# Mutating a minibinder against a Lysobacter HTH iclR-type protein

The target is an HTH iclR-type domain-containing protein from Lysobacter, possibly just one domain of it.

Target sequence: MAGAVMTSDLRRFVVAKIHSVPMLEALLLLRSRDDGWATGELAARLYLPESRVRQLLGELCHERLATMDGDRARYAPTSADVEQIVDALAATYSRHVVAVTELIHSGVGRQARDFADAFVLRRDE

Starting binder: GIELRVRDGGLELELRIDLSDGRVMEQVEKAKNPEEFREKFRLLYVVAYFFLDNPEEYGISKEDAKKLLEEVKKAAKENGLDEDIKEFKEIFD

The predicted pose of the binder on its target:
């Protein structure tokens, strides 16, 4: 029953874009506030070192879910479709934490991204 | 265009993709043993969906991404790997 709570679109988004549970939690905090978060403020809220949070923000920017203006991070989905998927993810995470966490922790997304890095595509950037 | 080949011996994947900017992506993935090959093949299935859902990010046409997914499914049948990708079919459709 727990595995049936996500659409295939949501599962594919999580596998492709969400690298870790802390990354997801940072994303959802950014989503919660229109005027953004200073990096230190976000680090305090997440109970993480600023260096780790800068890494998470780098990942969010790389996946085009956030932008940085100086030290301030803001939620920045590129389209209404992405915004809708993240809304669904927030709702699913709040109700079915284990299902989302297990998908993230499966490691399939990380392994697939590492496999893709072995292709010339990333080096030609 | 897209070419995916599984070399006899069941230990090599060869992938060639003509990118939309005129570059050619080429990769030969070699596995040390059949278990490693199956894992690389499973990951290729996931990568095909990354391309299908994010074609502009990877510089590939959506048409070629669809062809890659079809070629991976075909290769799975031809090489007895359907069971190895079953769980990803359940995740992705």
């Amino acid at each position: 029953m727990a595995g049936a709570v996500m659409t295939s679109d949501l599962r594919r988004f999580v596998v492709a874009k969400i690298h870790s549970v802390p990354m997801l939690e940072a994303l959802l905090l950014l989503r919660s506030r229109d005027d953004g978060w200073a990096t230190g403020e976000l680090a305090a809220r997440l109970y993480l070192p600023e260096s780790r949070v800068r890494q998470l923000l780098g990942e969010l920017c790389h996946e085009r879910l956030a932008t940085m203006d100086g030290d301030r991070a803001r939620y920045a989905p590129t389209s209404a479709d992405v915004e809708q998927i993240v809304d669904a993810l927030a709702a699913t995470y709040s109700r079915h934490v284990v299902a989302v966490t297990e998908l993230i922790h499966s490691g399939v997304g990380r392994q697939a991204r590492d496999f893709a890095d072995a292709f010339v595509l990333r080096r030609d950037e | 265009g897209i070419e995916l080949r599984v070399r006899d011996g069941g230990l090599e994947l060869e992938l060639r993709i003509d990118l939309s900017d005129g570059r050619v992506m080429e990769q030969v993935e070699k596995a040390k043993n059949p278990e490693e090959f199956r894992e690389k093949f499973r990951l290729l299935y996931v990568v095909a969906y990354f391309f299908l859902d994010n074609p502009e990010e990877y510089g590939i046409s959506k048409e070629d991404a669809k062809k890659l997914l079809e070629e991976v499914k075909k290769a799975a049948k031809e090489n007895g790997l359907d069971e190895d990708i079953k769980e990803f079919k359940e995740i992705f459709d």

All structures and outcomes here were computed, so "better" and "poorer" refer to predictions and never to measured affinities.

## 1. Gln27Ile, Phe50Met and Phe92Arg

Together, Gln27Ile, Phe50Met and Phe92Arg left predicted affinity about level, and the starting design remained the incumbent. On the binder's third strand, Ile27 gave up a hydrogen bond to the backbone of target Ala118 but lay against Phe115, Ala118 and Phe119. In the first helix, Met50 no longer reached target Val15, and in the third helix, Arg92 lost its hold on target Arg12 and Val15.

The pose also shifted, bringing new contacts with the target's tail from Arg122 to Asp124. Gains may have offset losses, but the individual effects could not be separated.

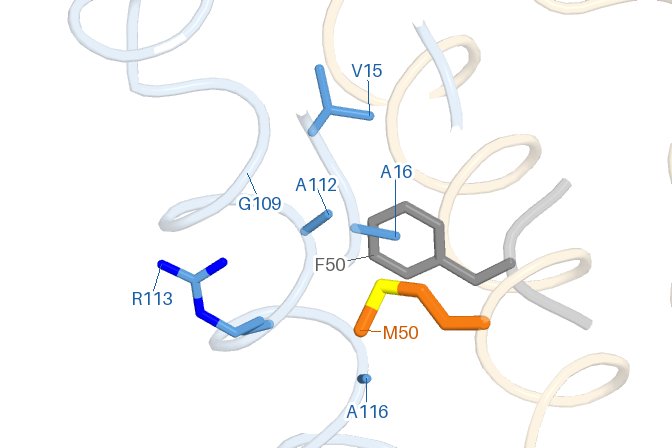
Phe50Met near target Val15, Ala16, Ala112 and Arg113, with the old side chain in gray, the new one in orange and target residues in blue. Dashes in these pictures mark polar contacts in a single prediction; the description keeps to bonds found in a majority of the models.

## 2. Tyr49Met

Predicted affinity fell sharply with Tyr49Met, which was dropped. Tyr49, in the binder's first helix, had rested against target Arg12, and the mutant could not be placed reliably on the target. An aromatic ring offers arginine a broad, flat face, which flexible methionine probably could not replace.

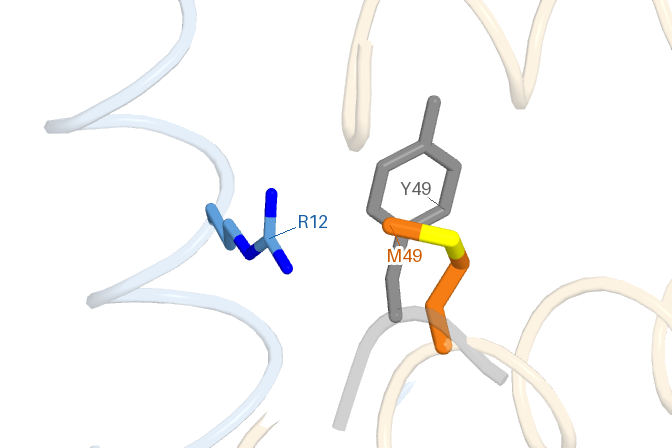
Tyr49Met beside target Arg12.

## 3. Glu29Asp

Glu29Asp came out ahead in the prediction and became the incumbent. This third-strand residue touched target Phe115 both before and after it was shortened, so its own contacts did not explain the gain.

Elsewhere, binder Val24 formed a backbone-to-backbone hydrogen bond with target Arg122, and binder Arg16 made a salt bridge with target Asp124, although it also neared the like-charged Arg122. Binder Lys40 and Phe51 lost contacts. Better pairing with the target's strand may have outweighed those costs.

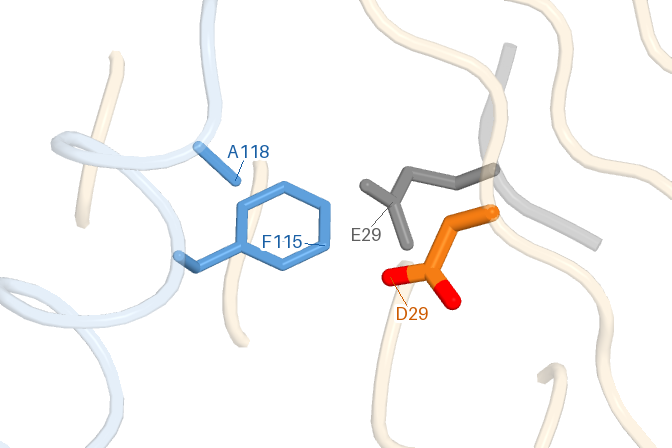
Glu29Asp with target Phe115 and Ala118.

## 4. Phe50Met

On its own, Phe50Met gave a far poorer predicted binder and was not kept. From the binder's first helix, the ring had spanned target Val15, Ala16, Ala112 and Arg113, bridging two helical segments. With methionine, no trustworthy pose emerged. That suggested the ring was an anchor, although candidate 1 had tolerated its loss alongside other mutations and in a shifted pose.

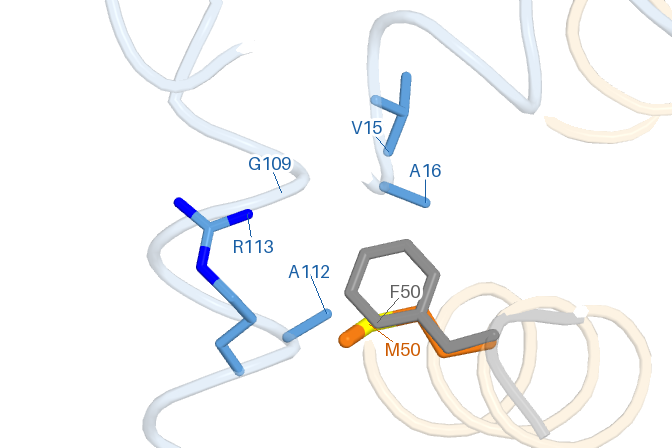
Phe50Met among target Val15, Ala16, Gly109, Ala112 and Arg113.

## 5. Asp29Gln

The predicted effect of Asp29Gln was negative, so the incumbent kept Asp29. Glutamine still touched target Phe115, but binder Glu26 lost its backbone pairing with target Val120, and the salt bridge from binder Arg16 to target Asp124 disappeared. As in candidate 3, the effect seemed to act through the neighbouring strand contacts.

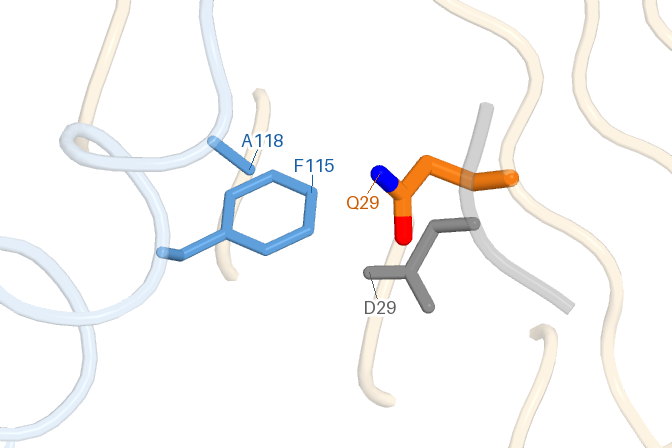
Asp29Gln with target Phe115 and Ala118.

## 6. Gln27Asn, Val28Thr and Phe50Met

The combination of Gln27Asn, Val28Thr and Phe50Met came out behind in the prediction and was discarded. In the incumbent, Gln27 hydrogen-bonded to the backbone of target Phe115 and lay against Phe115, Ala118 and Phe119. Asn27 retained only Phe119. Its strand neighbour at position 28 made no lasting target contact as either residue.

Met50 held target Ala112 and Arg113 but let go of Val15 and Ala16. Losing the ring was a plausible cause, given candidate 4, though the other mutations could have contributed.

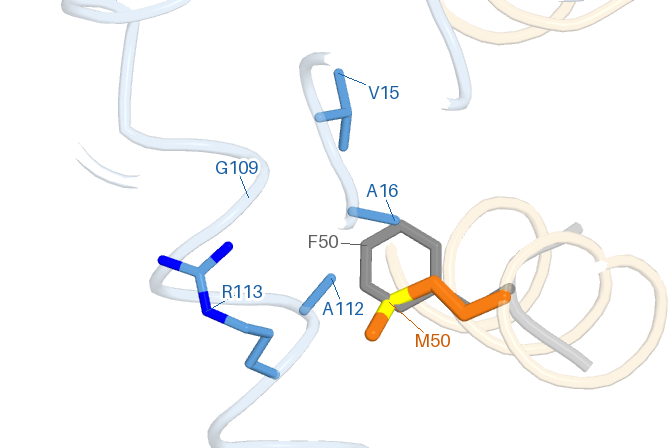
Phe50Met shown with target Val15, Ala16, Gly109, Ala112 and Arg113.

## 7. Glu26Trp, Glu57Arg and Phe88Val

Predicted affinity fell steeply with Glu26Trp, Glu57Arg and Phe88Val, and the incumbent stood. On the binder's third strand, Glu26 had paired with the backbone of target Val120 and formed a salt bridge with Arg122. The loop residue Glu57 had a salt bridge to target Lys17, while Phe88, in the third helix, covered target Val108.

The candidate had no dependable pose. It removed acidic partners and hydrophobic bulk at once, so no single mutation could be blamed.

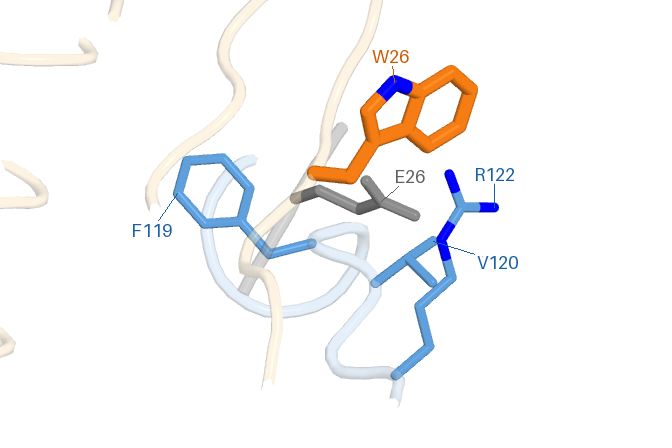
Glu26Trp next to target Phe119, Val120 and Arg122.

## 8. Asn54Phe

Asn54Phe was expected to enhance affinity and was carried forward in the new incumbent. In the loop after the binder's first helix, asparagine had hydrogen-bonded to target Lys17. Phenylalanine instead packed against both Ala16 and Lys17, and binder Glu57 gained contact with target Arg64.

Lysine has a long hydrocarbon stem beneath its charge. Covering that stem and the adjacent alanine was probably worth more than a hydrogen bond that water could also supply.

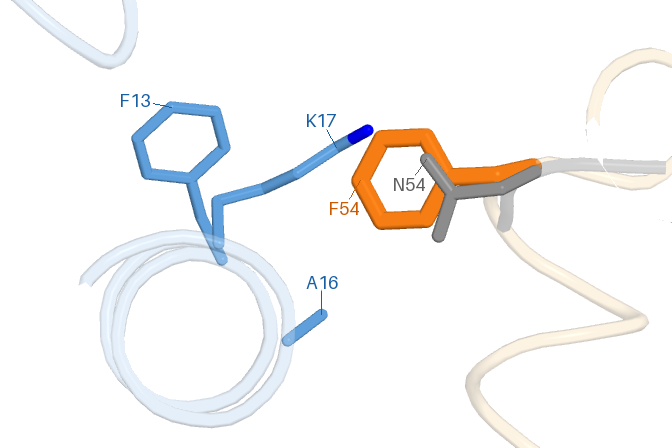
Asn54Phe near target Phe13, Ala16 and Lys17.

## 9. Glu57Arg

Predicted affinity fell when Glu57Arg was tried alone, and glutamate stayed. This binder loop position faced mixed charges: Glu57 formed a salt bridge with target Lys17 and touched Arg64, but sat near Glu63. Arginine made salt bridges with target Glu63 and Asp117 and a hydrogen bond to His62, while placing a positive charge beside Lys17. The pairing with Lys17 apparently mattered more than the new partners.

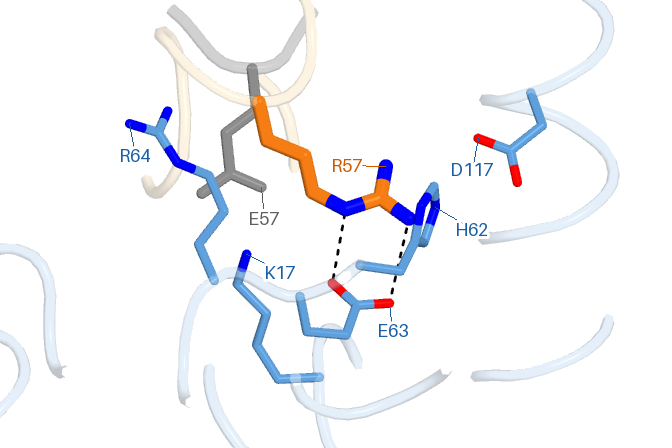
Glu57Arg among target Lys17, His62, Glu63, Arg64 and Asp117.

## 10. Val47Asp

Val47Asp made a poorer predicted binder and was set aside. Val47, in the binder's first helix, had nestled against target Ala112, Phe115 and Ala116. Aspartate kept the alanines and hydrogen-bonded to the backbone of Ala116, but lost Phe115. The cost of stripping water from a carboxylate in this nonpolar patch likely exceeded what the bond returned.

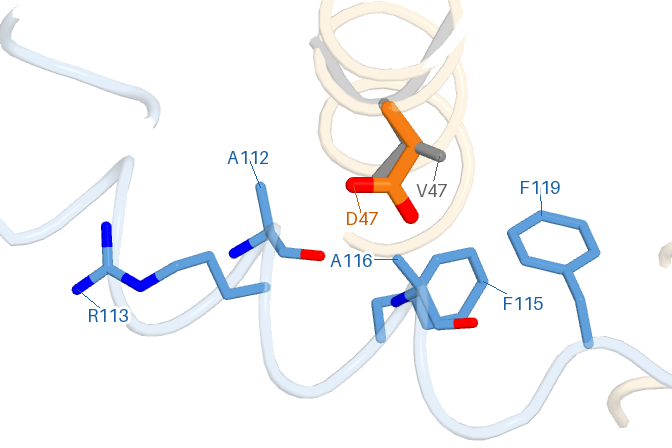
Val47Asp with target Ala112, Arg113, Phe115, Ala116 and Phe119.

## 11. Phe92Leu

The predicted effect of Phe92Leu was roughly neutral, leaving the incumbent in place. Near the binder's C-terminus, leucine preserved the backbone hydrogen bond and packing with target Arg12, though it no longer reached Val15. A smaller hydrophobic side chain seemed sufficient here, perhaps helped by new contacts such as binder Val46 with target Val108.

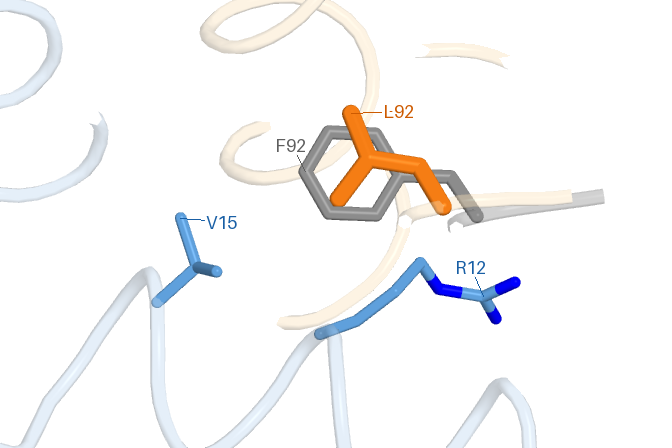
Phe92Leu beside target Arg12 and Val15.

## 12. Phe50Leu

Phe50Leu was expected to reduce affinity and was not adopted. Leucine still met target Ala16, Ala112 and Arg113 but missed Val15. Nearby, binder Phe88 came away from target Val108, and binder Glu90 lost its backbone hydrogen bond to target Arg11. Like methionine, leucine was hydrophobic but seemingly lacked the breadth to fill this site.

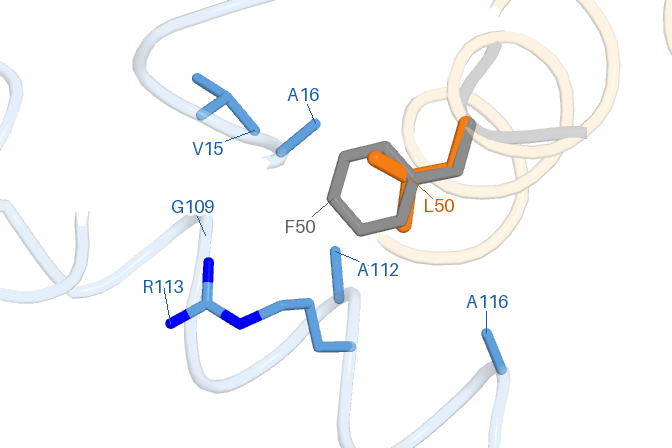
Phe50Leu among target Val15, Ala16, Ala112, Arg113 and Ala116.

## 13. Arg23Trp

Arg23Trp came out far behind in the prediction and was dropped. On the binder's third strand, Arg23 had lain against target Leu121 and Arg123, despite sharing the latter's charge. Tryptophan found no stable contact, and the pose moved. Binder Leu15 left target Phe119, and binder Asp21 lost its backbone hydrogen bond to target Arg123. The rigid, bulky ring may have been unable to follow the target's tail as flexible arginine did.

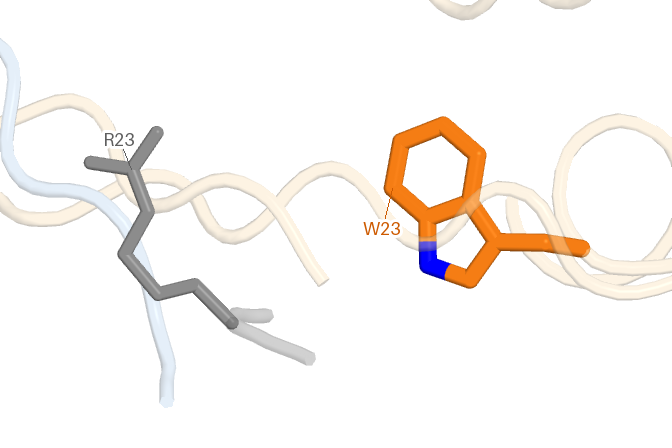
Arg23Trp with the old binder laid onto the new pose, where no target residue is close enough to be drawn.

## 14. Glu26Gln

Predicted affinity hardly moved with Glu26Gln, so the incumbent retained glutamate. The backbone pairing with target Val120 survived, and the salt bridge to target Arg122 became a hydrogen bond. This suggested that the charge was dispensable as long as the strand pairing and a polar partner for Arg122 remained.

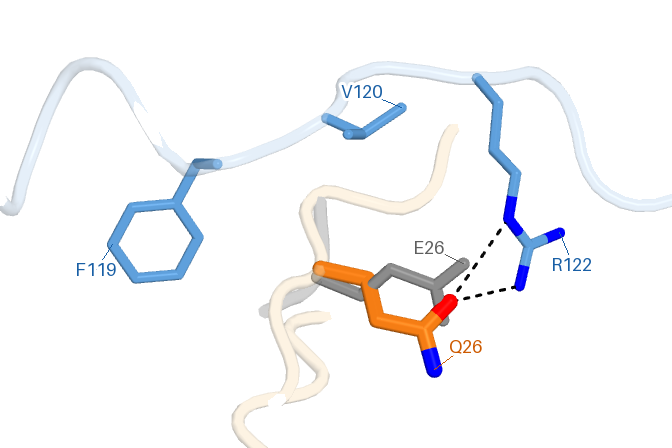
Glu26Gln alongside target Phe119, Val120 and Arg122.

## 15. Asp53Ala

Asp53Ala had a strongly negative predicted effect and was rejected. Asp53, in the binder's first helix, had formed a salt bridge with target Arg12, whereas alanine made no persistent contact. Farther away, binder Gln27 lost its hydrogen bond and packing with target Phe115. Together with candidate 2, this pointed to Arg12 as an anchor that needed both an acid and a ring.

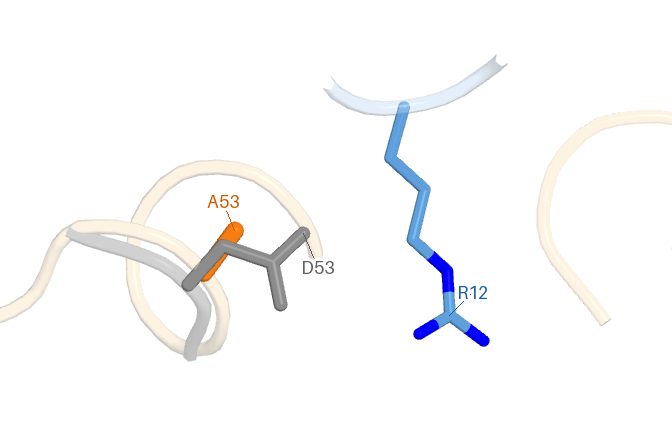
Asp53Ala beside target Arg12.

## 16. Ile91Phe

Ile91Phe finished about even in the prediction, and the incumbent was unchanged. In the binder's third helix, both residues packed against target Arg11 and hydrogen-bonded to it through the backbone. The ring also reached target Leu103, but that extra contact at the edge of the interface appeared to add little.

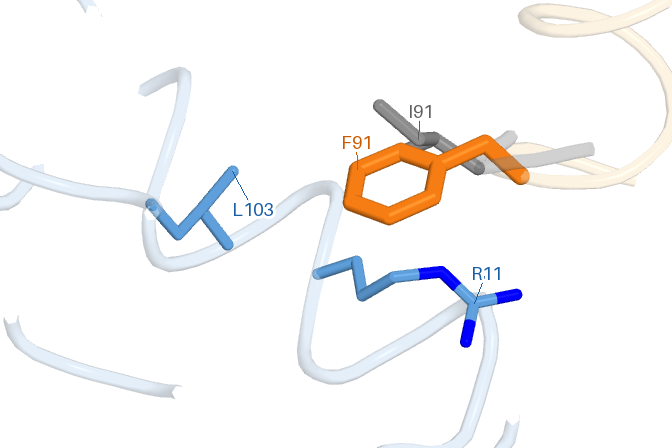
Ile91Phe with target Arg11 and Leu103.

## 17. Leu15Ile, Gln27Asn and Asp29Gln

Predicted affinity rose with Leu15Ile, Gln27Asn and Asp29Gln, and this candidate became the incumbent. On the binder's second strand, Ile15 kept target Phe119 and added Phe115. Asn27 preserved glutamine's packing and its hydrogen bond to the backbone of target Phe115, and Gln29 still touched that ring. Binder Val46 gained target Val108, and binder Val47 gained target Phe119.

A snugger fit around the target's phenylalanines may explain the rise, but no mutation could be credited alone. Asp29Gln had been unfavorable by itself, and Gln27Asn had been part of a poorer candidate, so context appeared to matter.

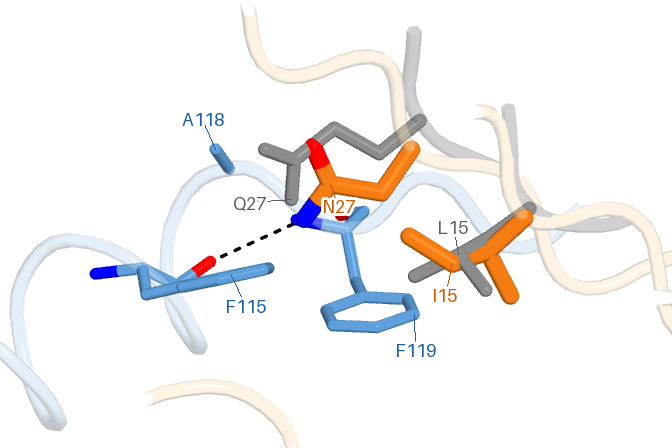
Gln27Asn and Leu15Ile near target Phe115, Ala118 and Phe119.

## The best design and what this target wants

Candidate 17 was the best overall, a far better predicted binder than the start, with a confidently modelled interface. It differed from the start by Leu15Ile, Gln27Asn, Glu29Gln and Asn54Phe.

Final binder: GIELRVRDGGLELEIRIDLSDGRVMENVQKAKNPEEFREKFRLLYVVAYFFLDFPEEYGISKEDAKKLLEEVKKAAKENGLDEDIKEFKEIFD

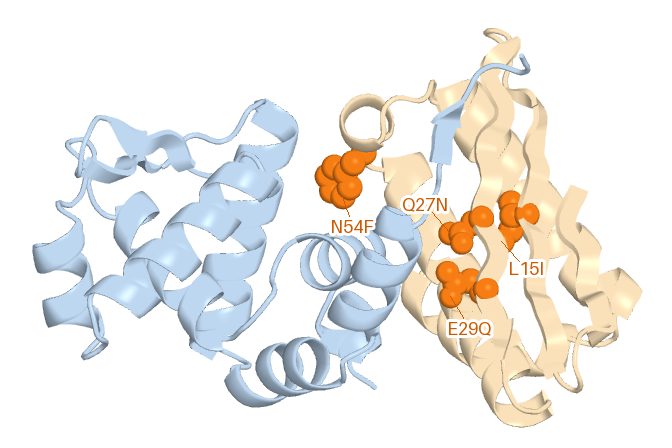
The whole final complex, with the target in pale blue, the binder in pale orange and side chains that differ from the start as orange spheres.

The predictions favored a binder whose first helix and following loop gripped the target's helical face. Target Arg12 wanted the ring of binder Tyr49 and the acid of Asp53. The patch formed by target Val15, Ala16, Ala112 and Arg113 preferred phenylalanine at binder position 50. Target Lys17 was best served by a ring at binder position 54 and an acid at 57.

Around target Phe115 and Phe119, the favored arrangement combined nonpolar binder residues, including Ile15 and Val47, with an amide at 27 that could reach the target backbone. The choice at 29 depended on context. Along the target's strand, the best design kept backbone pairing through binder Val24 and Glu26, with flexible Arg23 alongside. There was some latitude for glutamine at binder position 26, phenylalanine at 91 and leucine at 92.

The predictions argued against removing the binder's rings at 49 or 50, losing the acid at 53, reversing the charge at 57, burying an acid at 47 or placing tryptophan at 23.